Designing a minibinder against RimI

The target is the ribosomal protein S18 acetylase RimI from Microbacterium.

Target sequence: MSPVLVRAATPDDSRCIANVHVISWRESHAGHVPDALSDLLDVELAASRWAARLRGETPPDAERLGDAWVALRANRIVGFSSAGPARDADLAGKVSELYALYVIAAHHGTGVGAALLDAALGSGAASLWVLADNPRARAFYGKHGFVPDGVTRRDDRWGGPLHEVRLRREDRPRRGQTSPCR

Starting minibinder: MDFEKFRKFLKQLSPEKAVNVARRILEEFGMPNRESLEEFLEVLKEYLEEEGADLSEYEKLYKEFAQ

Backbone model:
Amino acid sequence: MSPVLVRAATPDDSRCIANVHVISWRESHAGHVPDALSDLLDVELAASRWAARLRGETPPDAERLGDAWVALRANRIVGFSSAGPARDADLAGKVSELYALYVIAAHHGTGVGAALLDAALGSGAASLWVLADNPRARAFYGKHGFVPDGVTRRDDRWGGPLHEVRLRREDRPRRGQTSPCR
Amino acid sequence: MDFEKFRKFLKQLSPEKAVNVARRILEEFGMPNRESLEEFLEVLKEYLEEEGADLSEYEKLYKEFAQ
């Protein structure tokens, strides 16, 4: 497998990011949302939105902006991530939040997700939301230090029940290397 | 977005679910510009009015995304 390159997203990446976003979203939501909804959400819409966002032209005043990163393999975008300040009220000002991490299925388990996670969050404390019924995503985040913090939300907004679990990761242990009481 | 398809899709939902689905679409994908956002929200509002539904949750959605 070619090496993974990760870099900040640019406006020229918008259509490729949108393709990853829509395809990966449809894959993760298959059987959980009506087909009619999947048909409304297409690459053209997502590309226009990503282009506006990456040019700093996000139209709603309440729209929150995060940094975005792309992963490339053989000069093709195979994944993206997005992160910024935590948006949950109990975490605001305390940690980062991973807003999105999507990798096309052909590149799952090949290090792309880890590289995107590291670019978006580094080693710092963070939170994220994941579908309760997504064992692959939960196992991946668990390998990277994320554990459930006891907060869940039920989301019926997609025409059926989606149940999400909040996961959290702490800063890397600084005191595990030296003791201040030497 | 194909707003004719969006109108047809909304008619498959209760008013409460329609507002919830609209919120989720805006959170996950958004609209590329104010004109598209305003048409998206207007189509939703028209559906709710046709159904005689309460607009309080719609107004919260509008405030969150369009103000």

Every structure and binding effect here is a computer prediction, not a measurement.

Round 1. Problem: What does Pro32Ala do to a binder loop residue that rests against target Ser48? Solution: It is predicted to be harmless. Alanine keeps the contact, so the proline ring seems dispensable. The starting sequence remains the working design.

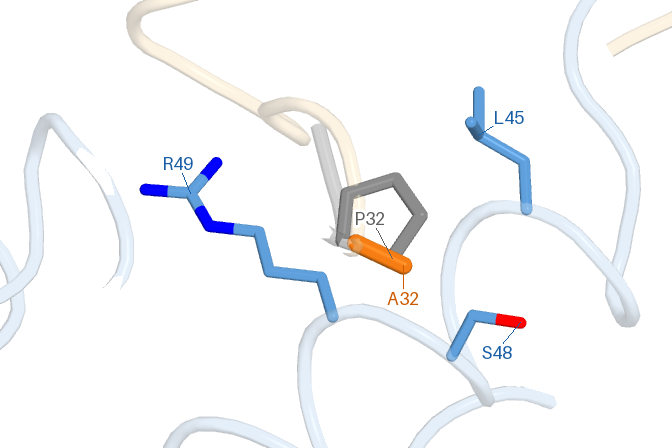
Pro32Ala near target Leu45, Ser48 and Arg49, with the old side chain gray, the new one orange and target residues blue. These views use one predicted model apiece and draw its polar contacts as dashes; the text goes by what most predictions agree on, which may be fewer bonds.

Round 2. Problem: What about Pro32Tyr with Asn20Glu, which replaces a helix 2 residue lying against target Arg157? Solution: The pair comes out behind in the prediction and is dropped. The binder cannot be placed reliably. Tyrosine may be too bulky, but either substitution could be responsible.

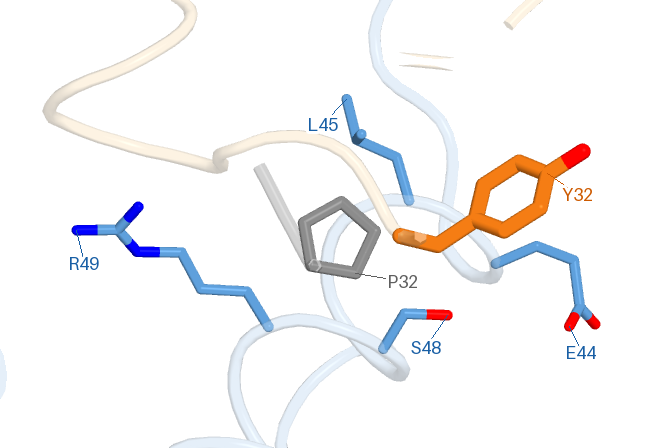
Pro32Tyr beside target Glu44, Leu45, Ser48 and Arg49.

Round 3. Problem: How do Ile25Ala and Glu28Gln fare in helix 2? Ile25 contacts target Leu37 and Leu41, while Glu28 hydrogen-bonds to target His21 and Tyr102 and leans on Trp25. Solution: This is expected to be a much weaker binder, with no dependable pose, and is discarded. Lost hydrophobic bulk, altered hydrogen bonding or both could be the cause.

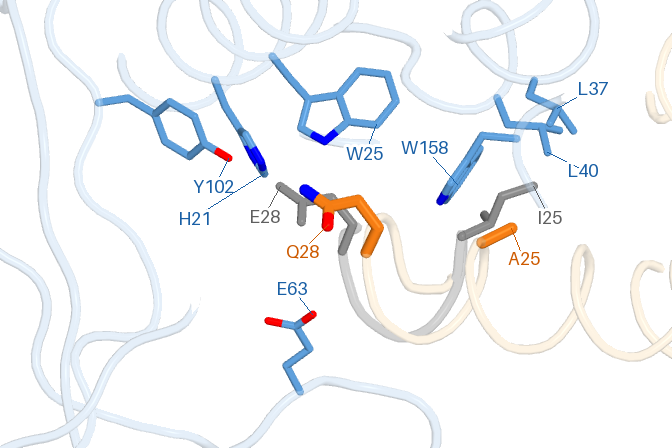
Ile25Ala and Glu28Gln among target His21, Trp25, Leu37, Leu40, Tyr102 and Trp158.

Round 4. Problem: What happens with Met31Thr, where the binder's loop meets target Leu45? Solution: The modelled interface deteriorates, so methionine stays. Threonine only grazes target Leu45 and Arg49, and binder Ile25 loses target Leu41. A short, polar side chain probably cannot cover the leucine as methionine does.

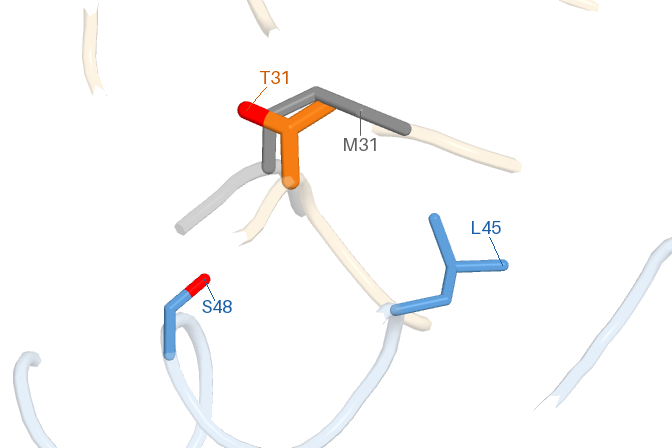
Met31Thr near target Leu45 and Ser48, with the old binder laid onto the new pose.

Round 5. Problem: What follows from Phe6Val with Arg24Ile? Phe6, in helix 1, covers target Leu40. Arg24, in helix 2, forms a salt bridge with target Asp155 and contacts Trp158 and the like-charged Arg157. Solution: The pair is predicted to impair binding and is set aside. The pose becomes uncertain, and the effects of a smaller residue at 6 and a branched, uncharged one at 24 cannot be separated.

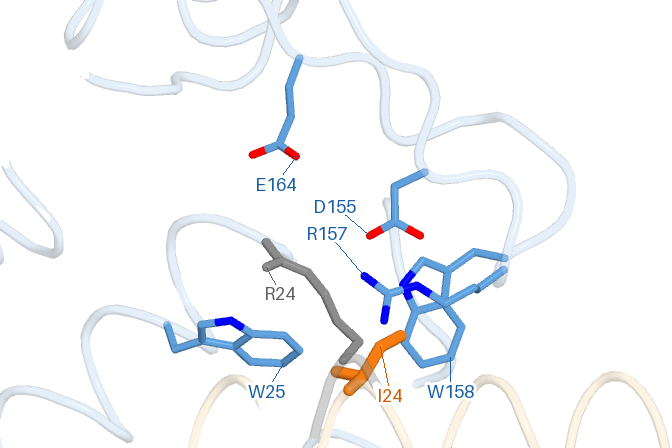
Arg24Ile near target Trp25, Asp155, Arg157 and Trp158.

Round 6. Problem: Do Glu27Ile and Gln67Trp matter? Glu27, in helix 2, brushes target Arg157, and the terminal Gln67 has no lasting target contact. Solution: The prediction hardly moves, and neither is kept. Neither new side chain engages the target steadily, so the added hydrophobic surface apparently goes unused.

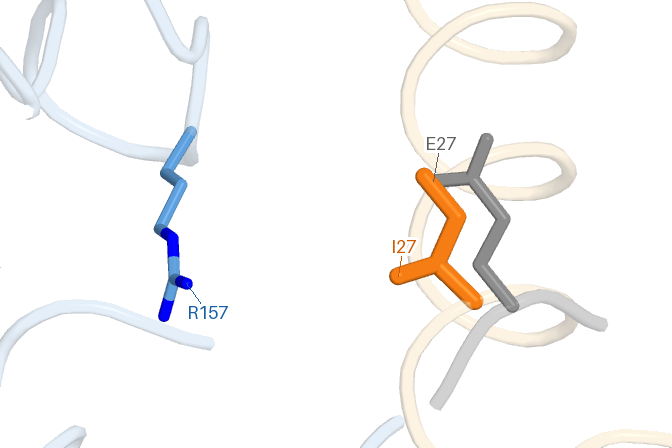
Glu27Ile beside target Arg157.

Round 7. Problem: How does Glu28Gln behave alongside Lys5Tyr? Glu28 hydrogen-bonds to target His21 and Tyr102, while Lys5, in helix 1, skims target Leu40. Solution: The design falls far behind in the prediction, lacks a trustworthy pose and is dropped. Both large setbacks so far share Glu28Gln, which suggests that the carboxylate matters, although it is never changed alone.

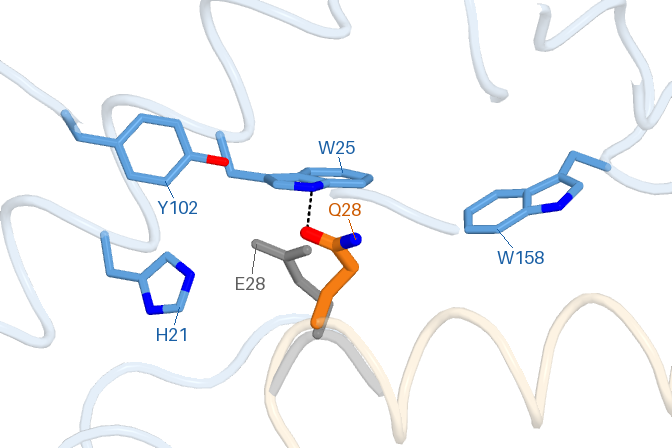
Glu28Gln with target His21, Trp25, Tyr102 and Trp158.

Round 8. Problem: What do Arg24Gly and Glu27Asp do together? Arg24 pairs with target Asp155 and lies against Arg157 and Trp158, while Glu27 just reaches Arg157. Solution: The modelled interface improves, and this becomes the working design. Asp27 forms a salt bridge with target Arg157, Gly24 makes only faint contact, and binder Ile25 loses target Leu41. Removing a positive charge near Arg157 may let the acid pair with it, though the two substitutions share the credit.

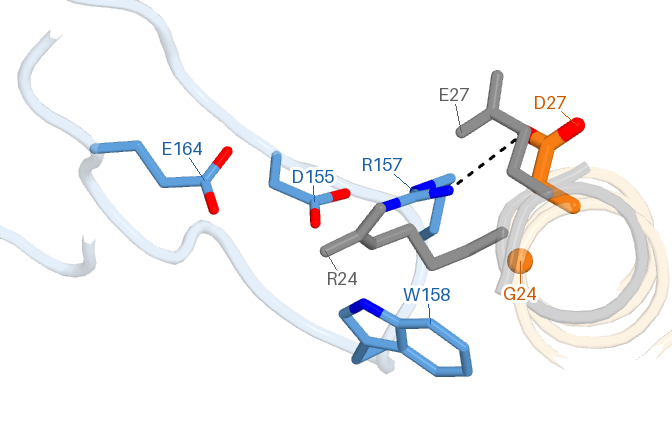
Arg24Gly and Glu27Asp near target Asp155, Arg157 and Trp158.

Round 9. Problem: What does Gly24Lys do where glycine skims target Arg157 and Trp158? Solution: It is predicted to be harmful, so glycine stays. Lysine restores the salt bridge to target Asp155 but again puts positive charge near Arg157. Binder Asp27 loses its bridge to that arginine, and binder Met31 loses target Leu45. The Asp155 pairing seems not to be worth these costs.

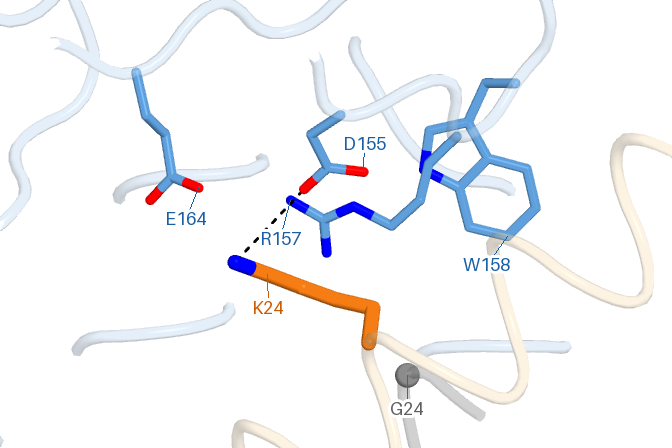
Gly24Lys near target Asp155, Arg157 and Trp158.

Round 10. Problem: What is the effect of Phe9Tyr with Asn20Glu? Phe9, in helix 1, sits against target Ala36, Leu37 and Leu40, and Asn20 grazes target Asp156 and Arg157. Solution: The pair is about neutral in the prediction and is not adopted. Both positions keep their contacts, while target Trp158 exchanges binder Val21 for Phe29. The hydrophobic patch appears to accept either aromatic ring.

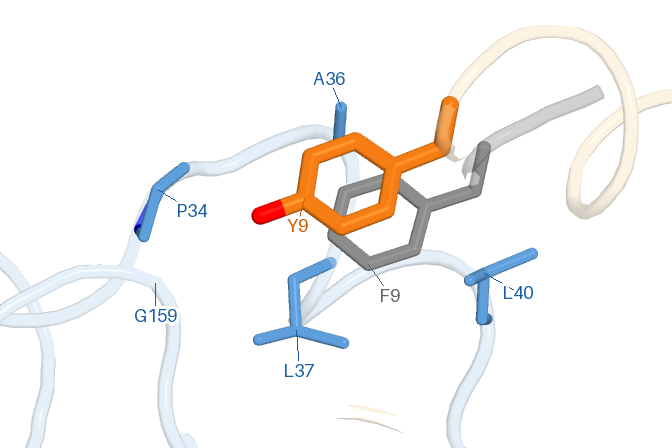
Phe9Tyr against target Ala36, Leu37 and Leu40.

Round 11. Problem: Does Lys63Glu register, at a helix 4 position without steady target contact? Solution: Predicted binding is essentially unchanged, and lysine is retained. Glutamate finds no partner either, so this charge is probably too remote to count.

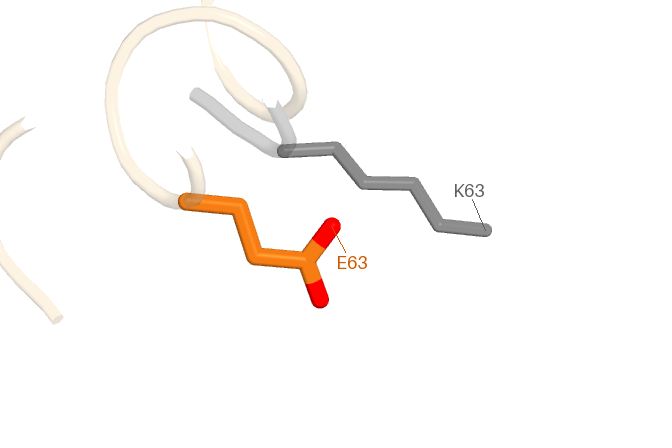
Lys63Glu, with no target residue close enough to draw.

Round 12. Problem: What comes of Lys5Leu with Pro32Asn? In the working design, Lys5 contacts target Leu40, and Pro32 meets target Leu45 and Ser48. Solution: The pair is predicted to be harmless but is not carried forward. Leu5 adds target Asp39, while Asn32 keeps Leu45 and loses Ser48. These small shifts may cancel, or may matter little.

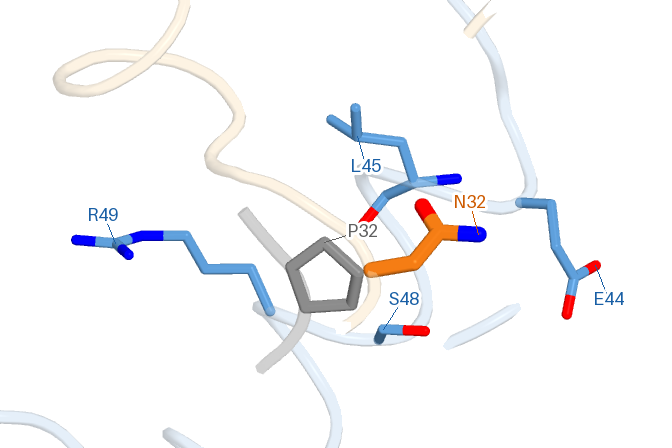
Pro32Asn near target Glu44, Leu45, Ser48 and Arg49.

Round 13. Problem: How does Pro32Ile fare in the same spot, by target Leu45 and Ser48? Solution: A weaker binder is expected, and proline stays. Isoleucine retains Ser48 but loses Leu45. With alanine and asparagine tolerated and the tyrosine design behind, this loop position seems to prefer compact residues.

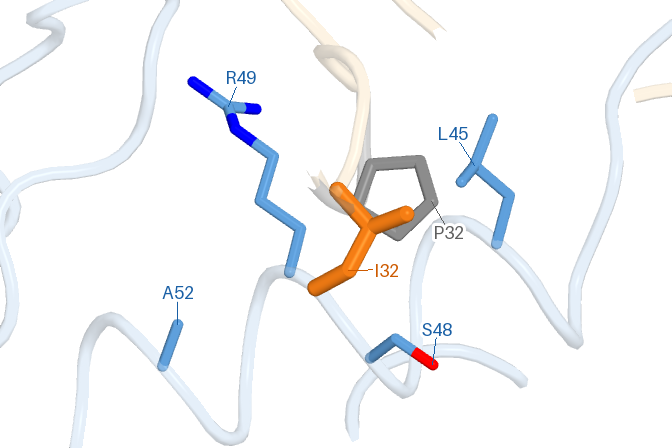
Pro32Ile near target Leu45, Ser48, Arg49 and Ala52.

Round 14. Problem: What about Phe9Leu with Leu26Val? Phe9 covers target Ala36, Leu37 and Leu40, and Leu26, in helix 2, makes a backbone hydrogen bond to target Arg49. Solution: The prediction is about level, and the working design stands. Leu9 loses Leu40, and Val26 only brushes target Arg49 and Asp61. The contacts do not explain why these losses cost so little.

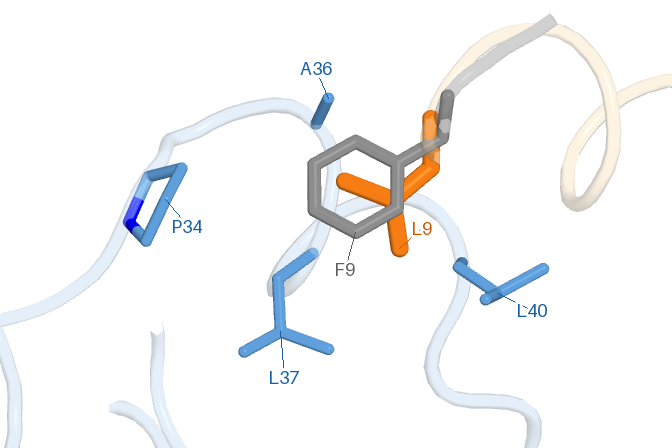
Phe9Leu by target Ala36, Leu37 and Leu40.

Round 15. Problem: What happens when Phe9Tyr, on that same patch, accompanies Asn20Asp, at the fringe of target Asp156 and Arg157? Solution: This pair comes out ahead in the prediction and enters the working design. Both positions keep their partners. Binder Met1 gains a backbone hydrogen bond to target Asp42, while binder Val21 and Ile25 lose target Trp158 and Leu37, respectively. Only residue 20 differs from round 10, so aspartate appears preferable to glutamate alongside Tyr9, though its contacts do not show why.

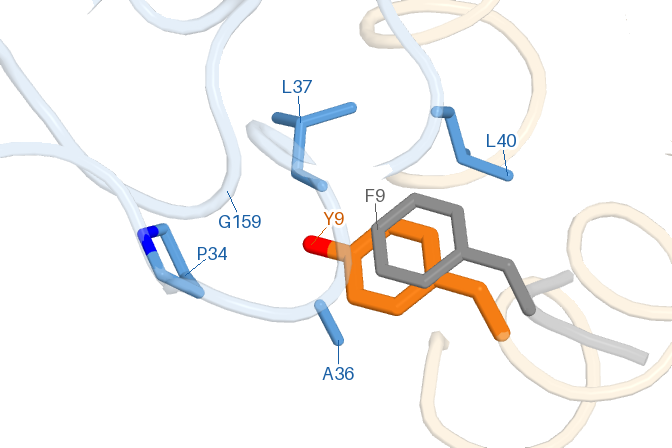
Phe9Tyr near target Pro34, Ala36, Leu37 and Leu40.

Round 16. Problem: How do Tyr9Phe and Glu64Arg compare with the working design? Tyr9 lies on target Ala36, Leu37 and Leu40, and binder Glu64, in helix 4, grazes target Pro60. Solution: The modelled interface deteriorates, and both are rejected. Phe9 adds target Pro34, and the new arginine brushes target Asp61. Binder Ile25 regains target Leu37, but binder Val21 loses it, binder Phe29 loses target Leu45, and the Met1 hydrogen bond disappears. Either substitution might cause this rearrangement.

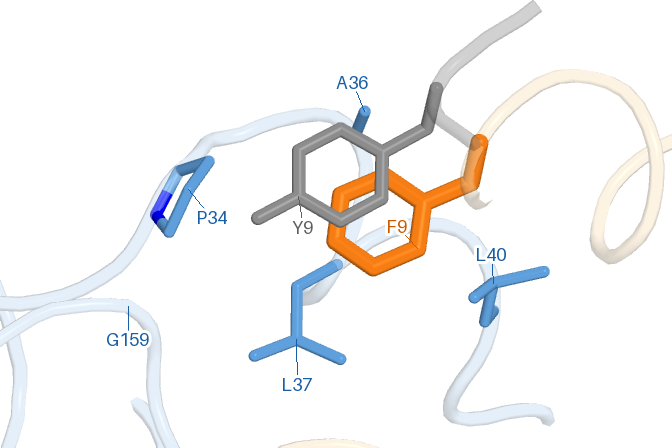
Tyr9Phe near target Pro34, Ala36, Leu37 and Leu40.

Round 17. Problem: What does Arg23Asp do at a helix 2 position in slight contact with target Arg157? Solution: It is predicted to improve binding and joins the working design. Asp23 nestles against Arg157 and forms a salt bridge. Binder Asp20 also closes on that arginine, and binder Ile25 gains target Leu41 and Trp158, although binder Glu28 packs less against target His21. Turning repulsion into attraction probably seats the helix better.

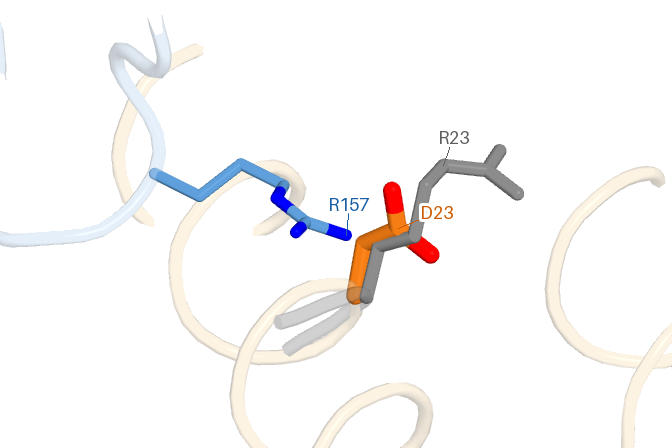
Arg23Asp beside target Arg157.

Round 18. Problem: What results from Tyr9Phe with Val21Phe? Tyr9 contacts target Ala36, Leu37 and Leu40, and Val21, in helix 2, also meets Leu37. Solution: The pair is predicted to be very harmful and is discarded. Both positions leave Leu37 and touch target Pro34, and Phe21 also reaches target Trp158, Gly159 and the Arg157 backbone. Binder Met1, Ile25 and Pro32 lose target Asp42, Leu41 and Glu44, respectively. The larger ring at 21 may displace the binder, but Tyr9Phe could contribute.

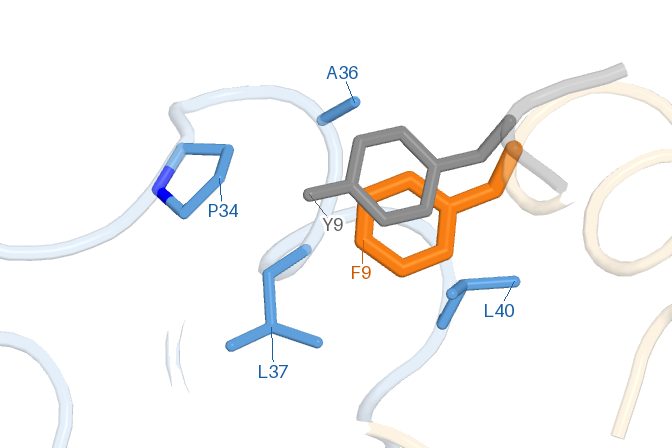
Tyr9Phe with target Pro34, Ala36, Leu37 and Leu40.

The best design overall comes from round 17 and carries Phe9Tyr, Asn20Asp, Arg23Asp, Arg24Gly and Glu27Asp. It is far ahead of the start in the prediction, and its interface is modelled with confidence.

Final minibinder: MDFEKFRKYLKQLSPEKAVDVADGILDEFGMPNRESLEEFLEVLKEYLEEEGADLSEYEKLYKEFAQ

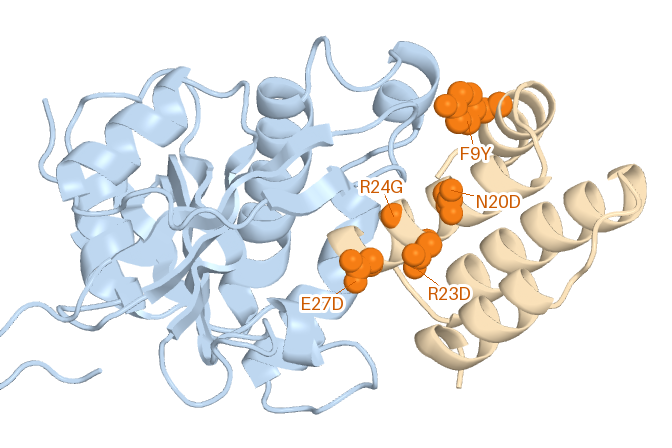
The final complex, with the target pale blue, the binder pale orange and side chains that differ from the start as orange spheres.

Against RimI, the predictions favor an acidic helix 2 facing target Arg157. Binder Asp23 and Asp27 form salt bridges with it, Asp20 lies alongside, and Gly24 keeps positive charge away. Asp27 and binder Glu64 also pair with target Arg64. Glu28, hydrogen-bonded to target His21, looks worth preserving.

They also favor hydrophobic cover for the target's nonpolar surface. Binder Met1, Phe6, Tyr9 and Val21 meet the patch around target Leu37 and Leu40. Binder Ile25 and Phe29 share target Leu41 and Trp158, with Phe29 also reaching His21, Val22 and Trp25, and binder Met31 covers target Leu45.

The predictions argue against positive charge at binder positions 23 and 24, threonine at 31 and bulky residues at 32. On evidence from paired substitutions only, they also discourage glutamine at 28, phenylalanine at 21 and smaller residues at 6 and 25.